Interviewer: The target is a crotonase/enoyl-CoA hydratase family protein from Gammaproteobacteria.

Target sequence: MSQLPVEVSIKNNIAIVSLDRADKHNALDMSMFFTIRDTIKSLKKNKHIRAVIVKGNGVDFCTGLDVKSVMQSQSNALKLLFKWWPGHANLAQYVSTGWQEIPVPVIMVLHGRVWGGGLQIALGGDFRIAHDETTFSVMEARWGLLPDMGGTIALKEQLPTDKAKLLAMTGREFNAQQALNLNVITKVSDVPMETALALAEEISQQSPDSVAAVKKLYKNAWWQSKAFALARESWYQVRILMGKNQRLKTYNQTHPEKEKPFKQRRNW

Starting minibinder: HLTKEQVKEKADEMQKKLKERGKTADDKEIIKNIGELGALLQEFEENGVPDETALDLLDDVFEAYLEVIQERDQ

In silico complex, binder last:
Amino acid sequence: MSQLPVEVSIKNNIAIVSLDRADKHNALDMSMFFTIRDTIKSLKKNKHIRAVIVKGNGVDFCTGLDVKSVMQSQSNALKLLFKWWPGHANLAQYVSTGWQEIPVPVIMVLHGRVWGGGLQIALGGDFRIAHDETTFSVMEARWGLLPDMGGTIALKEQLPTDKAKLLAMTGREFNAQQALNLNVITKVSDVPMETALALAEEISQQSPDSVAAVKKLYKNAWWQSKAFALARESWYQVRILMGKNQRLKTYNQTHPEKEKPFKQRRNW
Amino acid sequence: HLTKEQVKEKADEMQKKLKERGKTADDKEIIKNIGELGALLQEFEENGVPDETALDLLDDVFEAYLEVIQERDQ
């Protein structure tokens, strides 16, 4: 049985997703695209997890598109670009944007090279924690391409426009401290996996419904009018107030010695 | 208890009502209409409707309501 290019391990209600094409620096071939998509879809429905951590096995997180493998076939290009509707994500976009559909925090643990499509996937998470030796590039311009795996959405959300253009138009490499200063990453850490686990634990002290609602709200509200953002705030708050976990959290805040576990999250 | 068909029928009625109201709703009416959607969600839960049915269905009703308002304001 051939090994899948993504390994998923669940421990202590945390799903650890490991990109596992280490001998190829976790470059994105068609098998990697399909397996990431299927992993996202599976985790989206898993109500037992409280967080997802995404990392790369080997020396690099992900060096981007496996150009040789993918561009050998016209069929592969069509599979990546196909959409039922213009506003929906195609396969290449979905492996970056789809992490926002998972109603728990998704923490990207970064090391080595985080380049091109690898950076676009990393930007799809909620948080990015990088080792201090990590290097980054919005590399697509070096191939005469643009960052079309959802990078436009992510760069607009994280960076001022002039900084986003600078990185995307030059294709320049930048280090972890530069990435932090540019808001490309959340934090630099000598022990990024331990830092990610601590963040997941901190978030887990809050209601899983509150966390899921915040994530869903911020995914949608940033791109809509103020009126729509207020409407979503109200609707999601109504759904929270009718759930059991809000009452459990209120109880736990007033009875810290008698804490009760949360119920499984509702649908979000 | 509500049957699957009754749940769908009630959601469809709410969707039709909210779409019509959305053509002219101001901010106060939007808040009131969200309250009515919440009341329907409560009715589903009191009648034992599973979360995956009630929440998904009424979230679709909410999205349809926002779509009408968005199209109106263009």

Designer: Every structure and binding outcome here is a computer prediction, not a measurement.

Interviewer: What happens with binder mutations I30V in helix 2 and L58F, F62L and L66I in helix 3?

Designer: Predicted affinity is lower. Neither this variant nor the starting design docks convincingly, so contacts can't explain why.

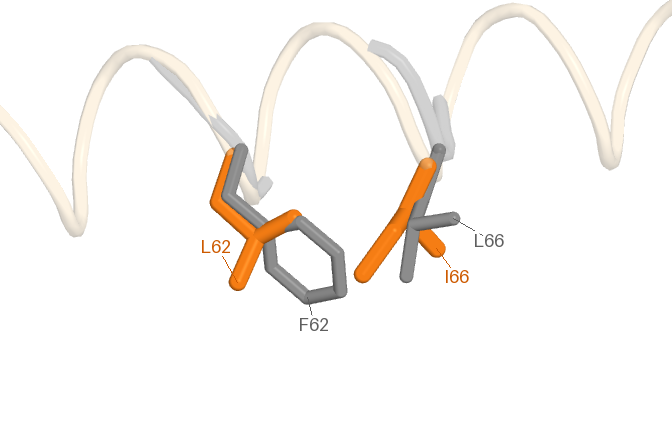
F62L and L66I, with the old binder overlaid on the new pose; close-ups show old side chains gray, new ones orange and target residues, when near enough, blue. The close-ups each come from a single predicted structure, whose polar contacts are dashed; the discussion ignores those that don't recur across predictions.

Interviewer: And L41Y in helix 2, with E52V, L66I and I69S in helix 3?

Designer: They are predicted to weaken binding. Placement remains uncertain, and the starting design stays the incumbent.

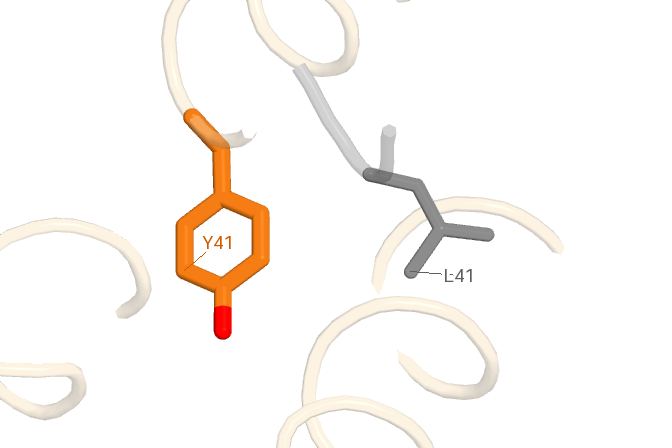
L41Y, with the old binder overlaid on the new pose and no target residue nearby.

Interviewer: What about K10M, in helix 1?

Designer: Predicted affinity is essentially unchanged. The methionine finds no consistent partner on the target and isn't kept.

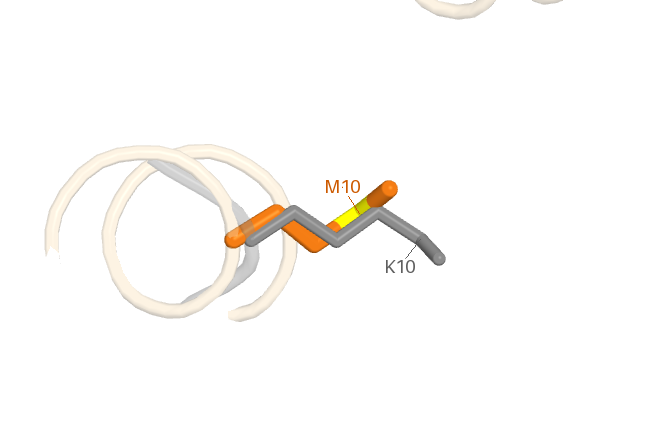
K10M, with no target residue near enough to draw.

Interviewer: L66G, in helix 3?

Designer: This is predicted to strengthen binding greatly, and becomes the incumbent. The binder now has a credible pose, with G66 just grazing target F228. Removing the side chain may let the helix approach a surface that leucine would crowd.

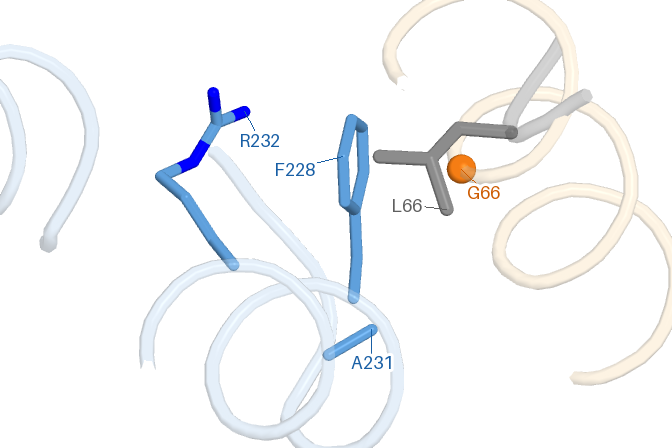
L66G beside target F228, A231 and R232.

Interviewer: How does D56G, in the same helix, compare?

Designer: Predicted affinity is much lower. The aspartate hydrogen-bonds to target N267, and with glycine the pose becomes unreliable. Losing that bond could matter, as could glycine's tendency to loosen helices.

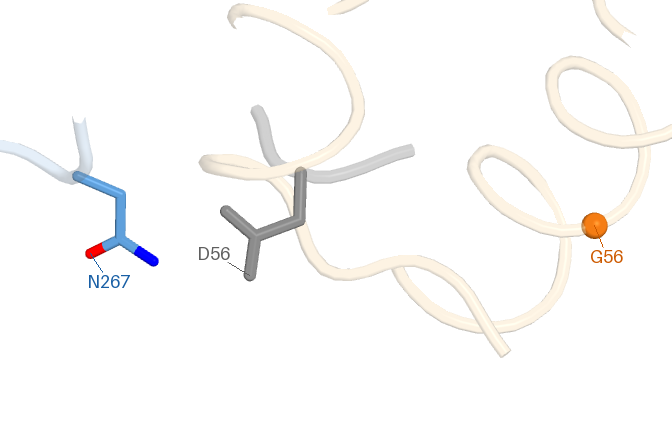
D56G near target N267, overlaid on the earlier pose.

Interviewer: And D51Y, early in helix 3?

Designer: It is predicted to weaken binding sharply. Aspartate's salt bridge to target R266 gives way to a tyrosine that hydrogen-bonds to R266 and lies against it and target M242. Binder E45 also loses its bridge to R266, and binder L55 shifts from target R266 and N267 to R239. The lost charge pairs may outweigh the new contacts in this setting.

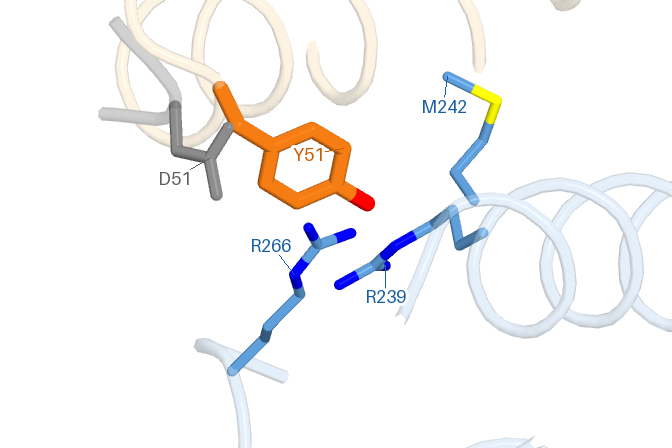
D51Y with target R239, M242 and R266, the old binder overlaid on the new pose.

Interviewer: What of I34L and L37I in helix 2, plus E52L and F62E in helix 3?

Designer: Predicted affinity falls steeply, and docking becomes uncertain. In the incumbent, I34, L37 and F62 all rest against target W235, while E52 skims target N267. A charge replacing F62's ring looks costly, but four simultaneous mutations leave the cause open.

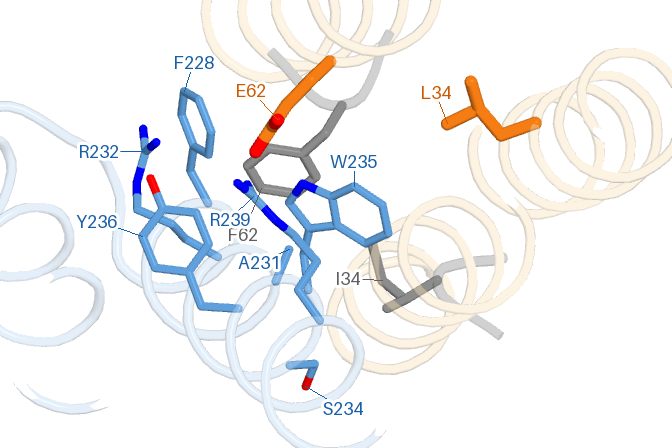
F62E and I34L around target F228, R232 and W235, overlaid on the earlier pose.

Interviewer: L41K?

Designer: Binding is predicted to weaken greatly, with no dependable pose. Leucine nestles against target W235 and M242, a hydrophobic patch that probably accommodates lysine's charge poorly.

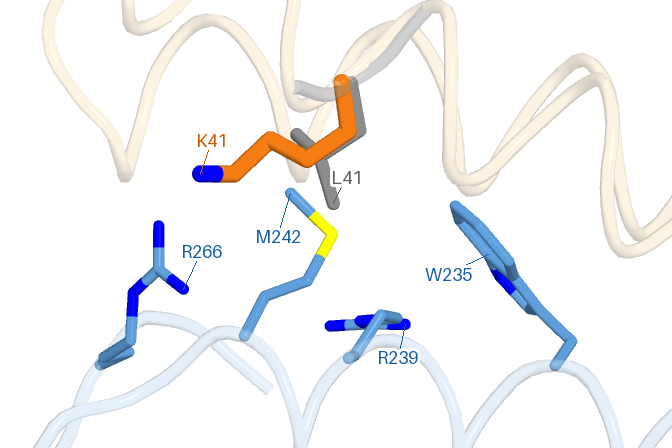
L41K near target W235, R239 and M242, overlaid on the earlier pose.

Interviewer: What does I34W do?

Designer: It leaves predicted affinity far lower and the placement unresolved. Isoleucine fits against target S234 and W235, where tryptophan is probably too bulky.

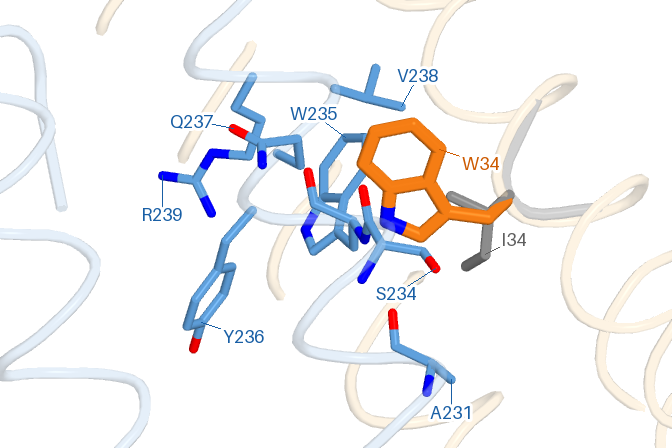
I34W near target S234, W235 and V238, overlaid on the earlier pose.

Interviewer: And E52I, L55V, F62Y and Q70E, all in helix 3?

Designer: Together they are predicted to weaken binding severely. No trustworthy pose remains. In the incumbent, E52 and L55 meet the target loop around N267, F62 covers target F228, A231, R232 and W235, and Q70 hydrogen-bonds to target S225's backbone. Any of these could be sensitive.

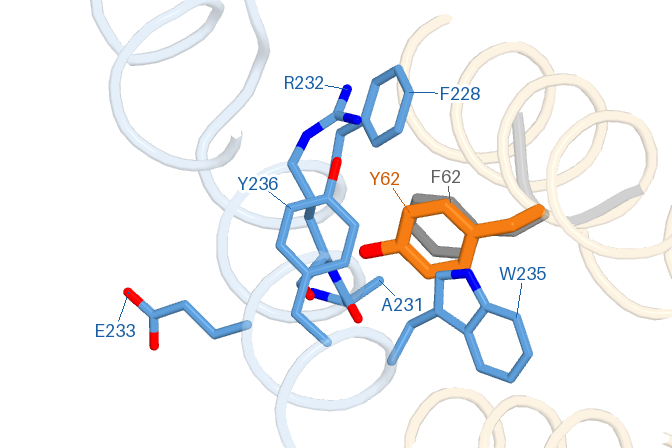
F62Y among target F228, A231, R232 and W235, overlaid on the earlier pose.

Interviewer: How about I69L, toward the end of that helix?

Designer: Predicted affinity is much higher, making this the incumbent. Isoleucine touches only target A227, whereas leucine also reaches F228, and binder L55 gains contact with target R239. Branching farther from the backbone probably suits both this hydrophobic surface and the binder's helix.

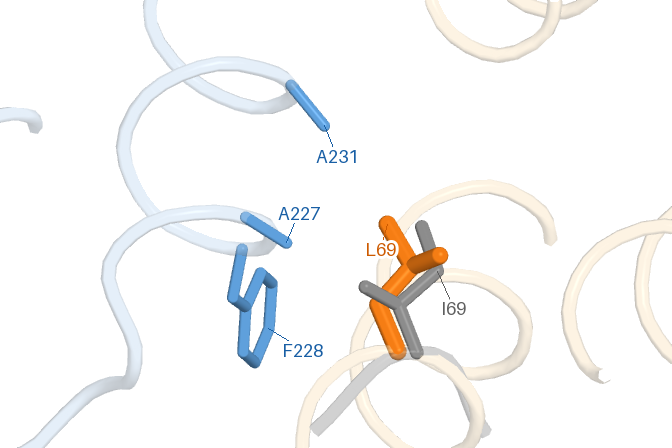
I69L beside target A227, F228 and A231.

Interviewer: What comes of L41I and E45R in helix 2, with D56E and E63K in helix 3?

Designer: Much weaker binding is predicted. I41 still meets target W235 and M242, and position 56 loses only a faint touch on target N267. But E45's salt bridge to target R266 becomes a close approach of like charges, despite a new hydrogen bond to M242's backbone, and E63's bridge to target R232 disappears. The charge reversals are the likeliest cause, though neither is isolated.

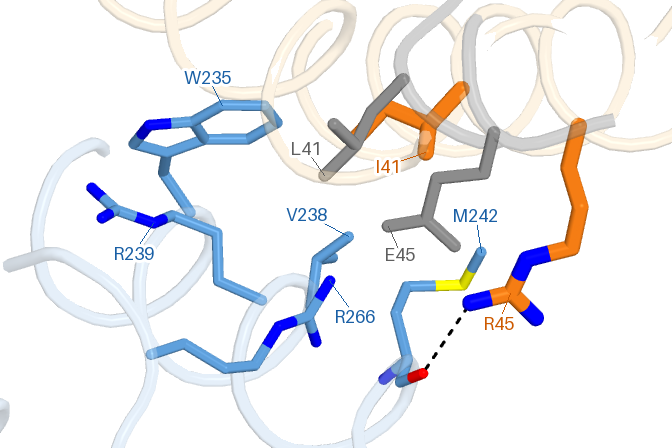
L41I and E45R near target W235, M242 and R266.

Interviewer: And K10M, I30V, Q42R and D51Y together?

Designer: Predicted affinity is higher, and all four carry forward. M10 stays off the interface, V30 retains isoleucine's contact with target A231, and R42 touches target M242 less than glutamine does. Y51 leans on target R266 in place of the salt bridge. Elsewhere, binder D27 reaches target L230 and binder E52 hydrogen-bonds to target N267, while binder D59 loses a bridge to target K216.

D51Y alone fares badly in the earlier design, so context seems to matter, and no single mutation can take the credit.

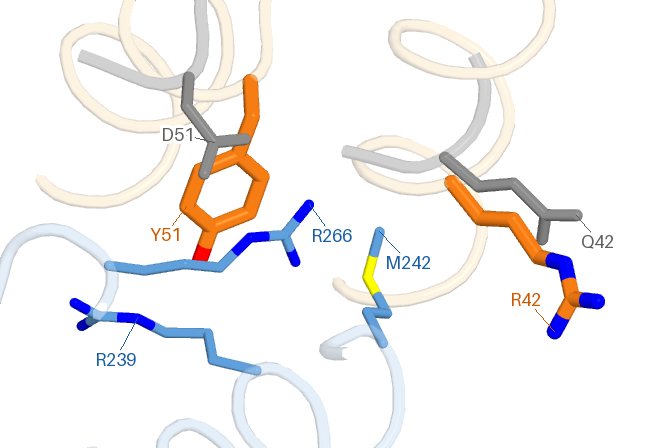
D51Y and Q42R near target R239, M242 and R266.

Interviewer: F62V?

Designer: Predicted affinity drops heavily, and the binder no longer docks reliably. Valine is hydrophobic too, but presumably too short to span target F228, A231, R232 and W235 as the ring does.

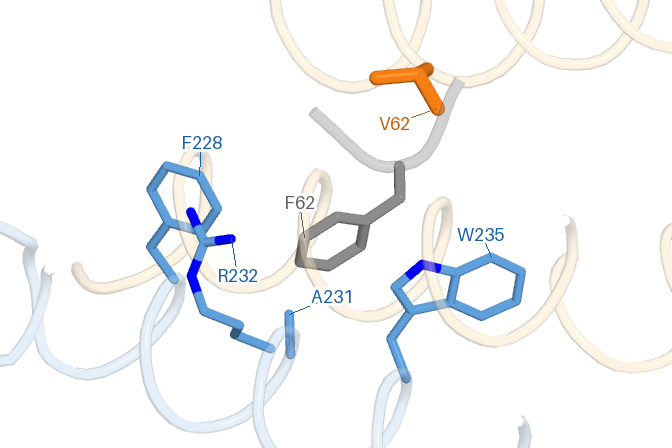
F62V among target F228, A231, R232 and W235, overlaid on the earlier pose.

Interviewer: What about D27E in helix 2, with E52H, F62Q and D73N in helix 3?

Designer: The set is predicted to weaken binding greatly, leaving the pose in doubt. It alters D27's contact with target L230, E52's bond to target N267 and D73's light touch on target S225 and A227. Given the valine result, losing F62's ring might suffice.

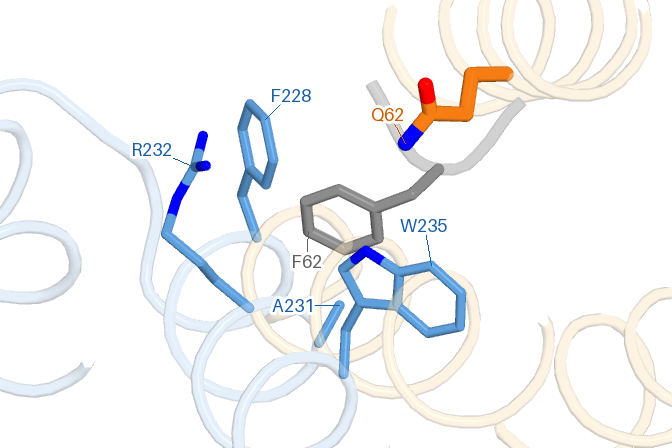
F62Q near target F228, A231, R232 and W235, overlaid on the earlier pose.

Interviewer: And Y51E?

Designer: Predicted affinity is lower. Glutamate forms a salt bridge with target R266, and binder D59 regains its bridge to target K216. However, binder D27, I34 and E52 lose their respective links to target L230, A231 and N267. This suggests that position 51 influences how the whole binder sits, which can outweigh a charge pair.

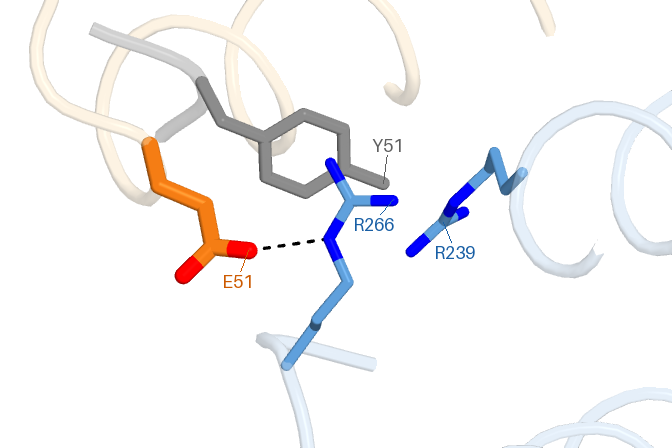
Y51E beside target R239 and R266.

Interviewer: L55T, also in helix 3?

Designer: That is predicted to weaken binding. Leucine lies along target R239, which threonine hardly reaches, and binder D27 loses contact with target L230. The shorter, more polar side chain probably covers arginine's hydrocarbon stem less well.

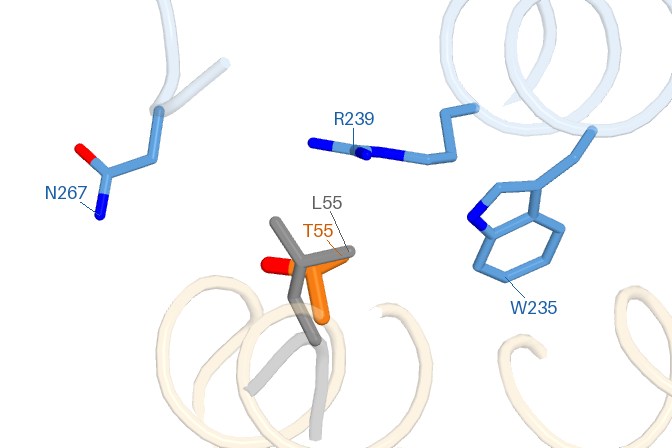
L55T near target W235, R239 and N267.

Interviewer: Which design comes out best overall?

Designer: The one carrying K10M, I30V, Q42R, D51Y, L66G and I69L. Its predicted affinity is far higher than the starting design's, and its interface is modelled with confidence.

Final sequence: HLTKEQVKEMADEMQKKLKERGKTADDKEVIKNIGELGALLREFEENGVPYETALDLLDDVFEAYGEVLQERDQ

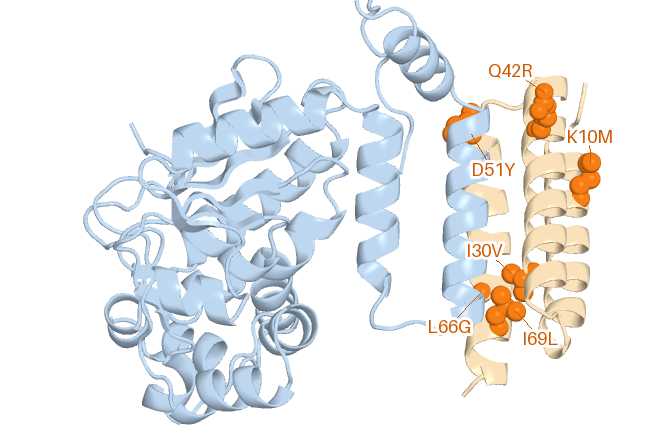
The final complex, with the target pale blue, the binder pale orange and side chains differing from the start as orange spheres.

Interviewer: What does this target want from a binder?

Designer: The predictions favor a close hydrophobic fit around target W235, supplied by binder I34, L37, L41, L58 and F62. Near target F228, they favor phenylalanine at binder position 62, glycine at 66 and leucine at 69. Binder L55 covers target R239, and tyrosine beats glutamate at 51 in the final design.

Around that core, acidic binder residues E45, D59 and E63 pair with target R266, R239 and R232, while binder E52 and Q70 hydrogen-bond to target N267 and S225.

The predictions argue against extra bulk at binder position 34, lysine at 41, glycine at 56, smaller side chains at 55 or 62 and, less certainly, positive charges facing the target's arginines.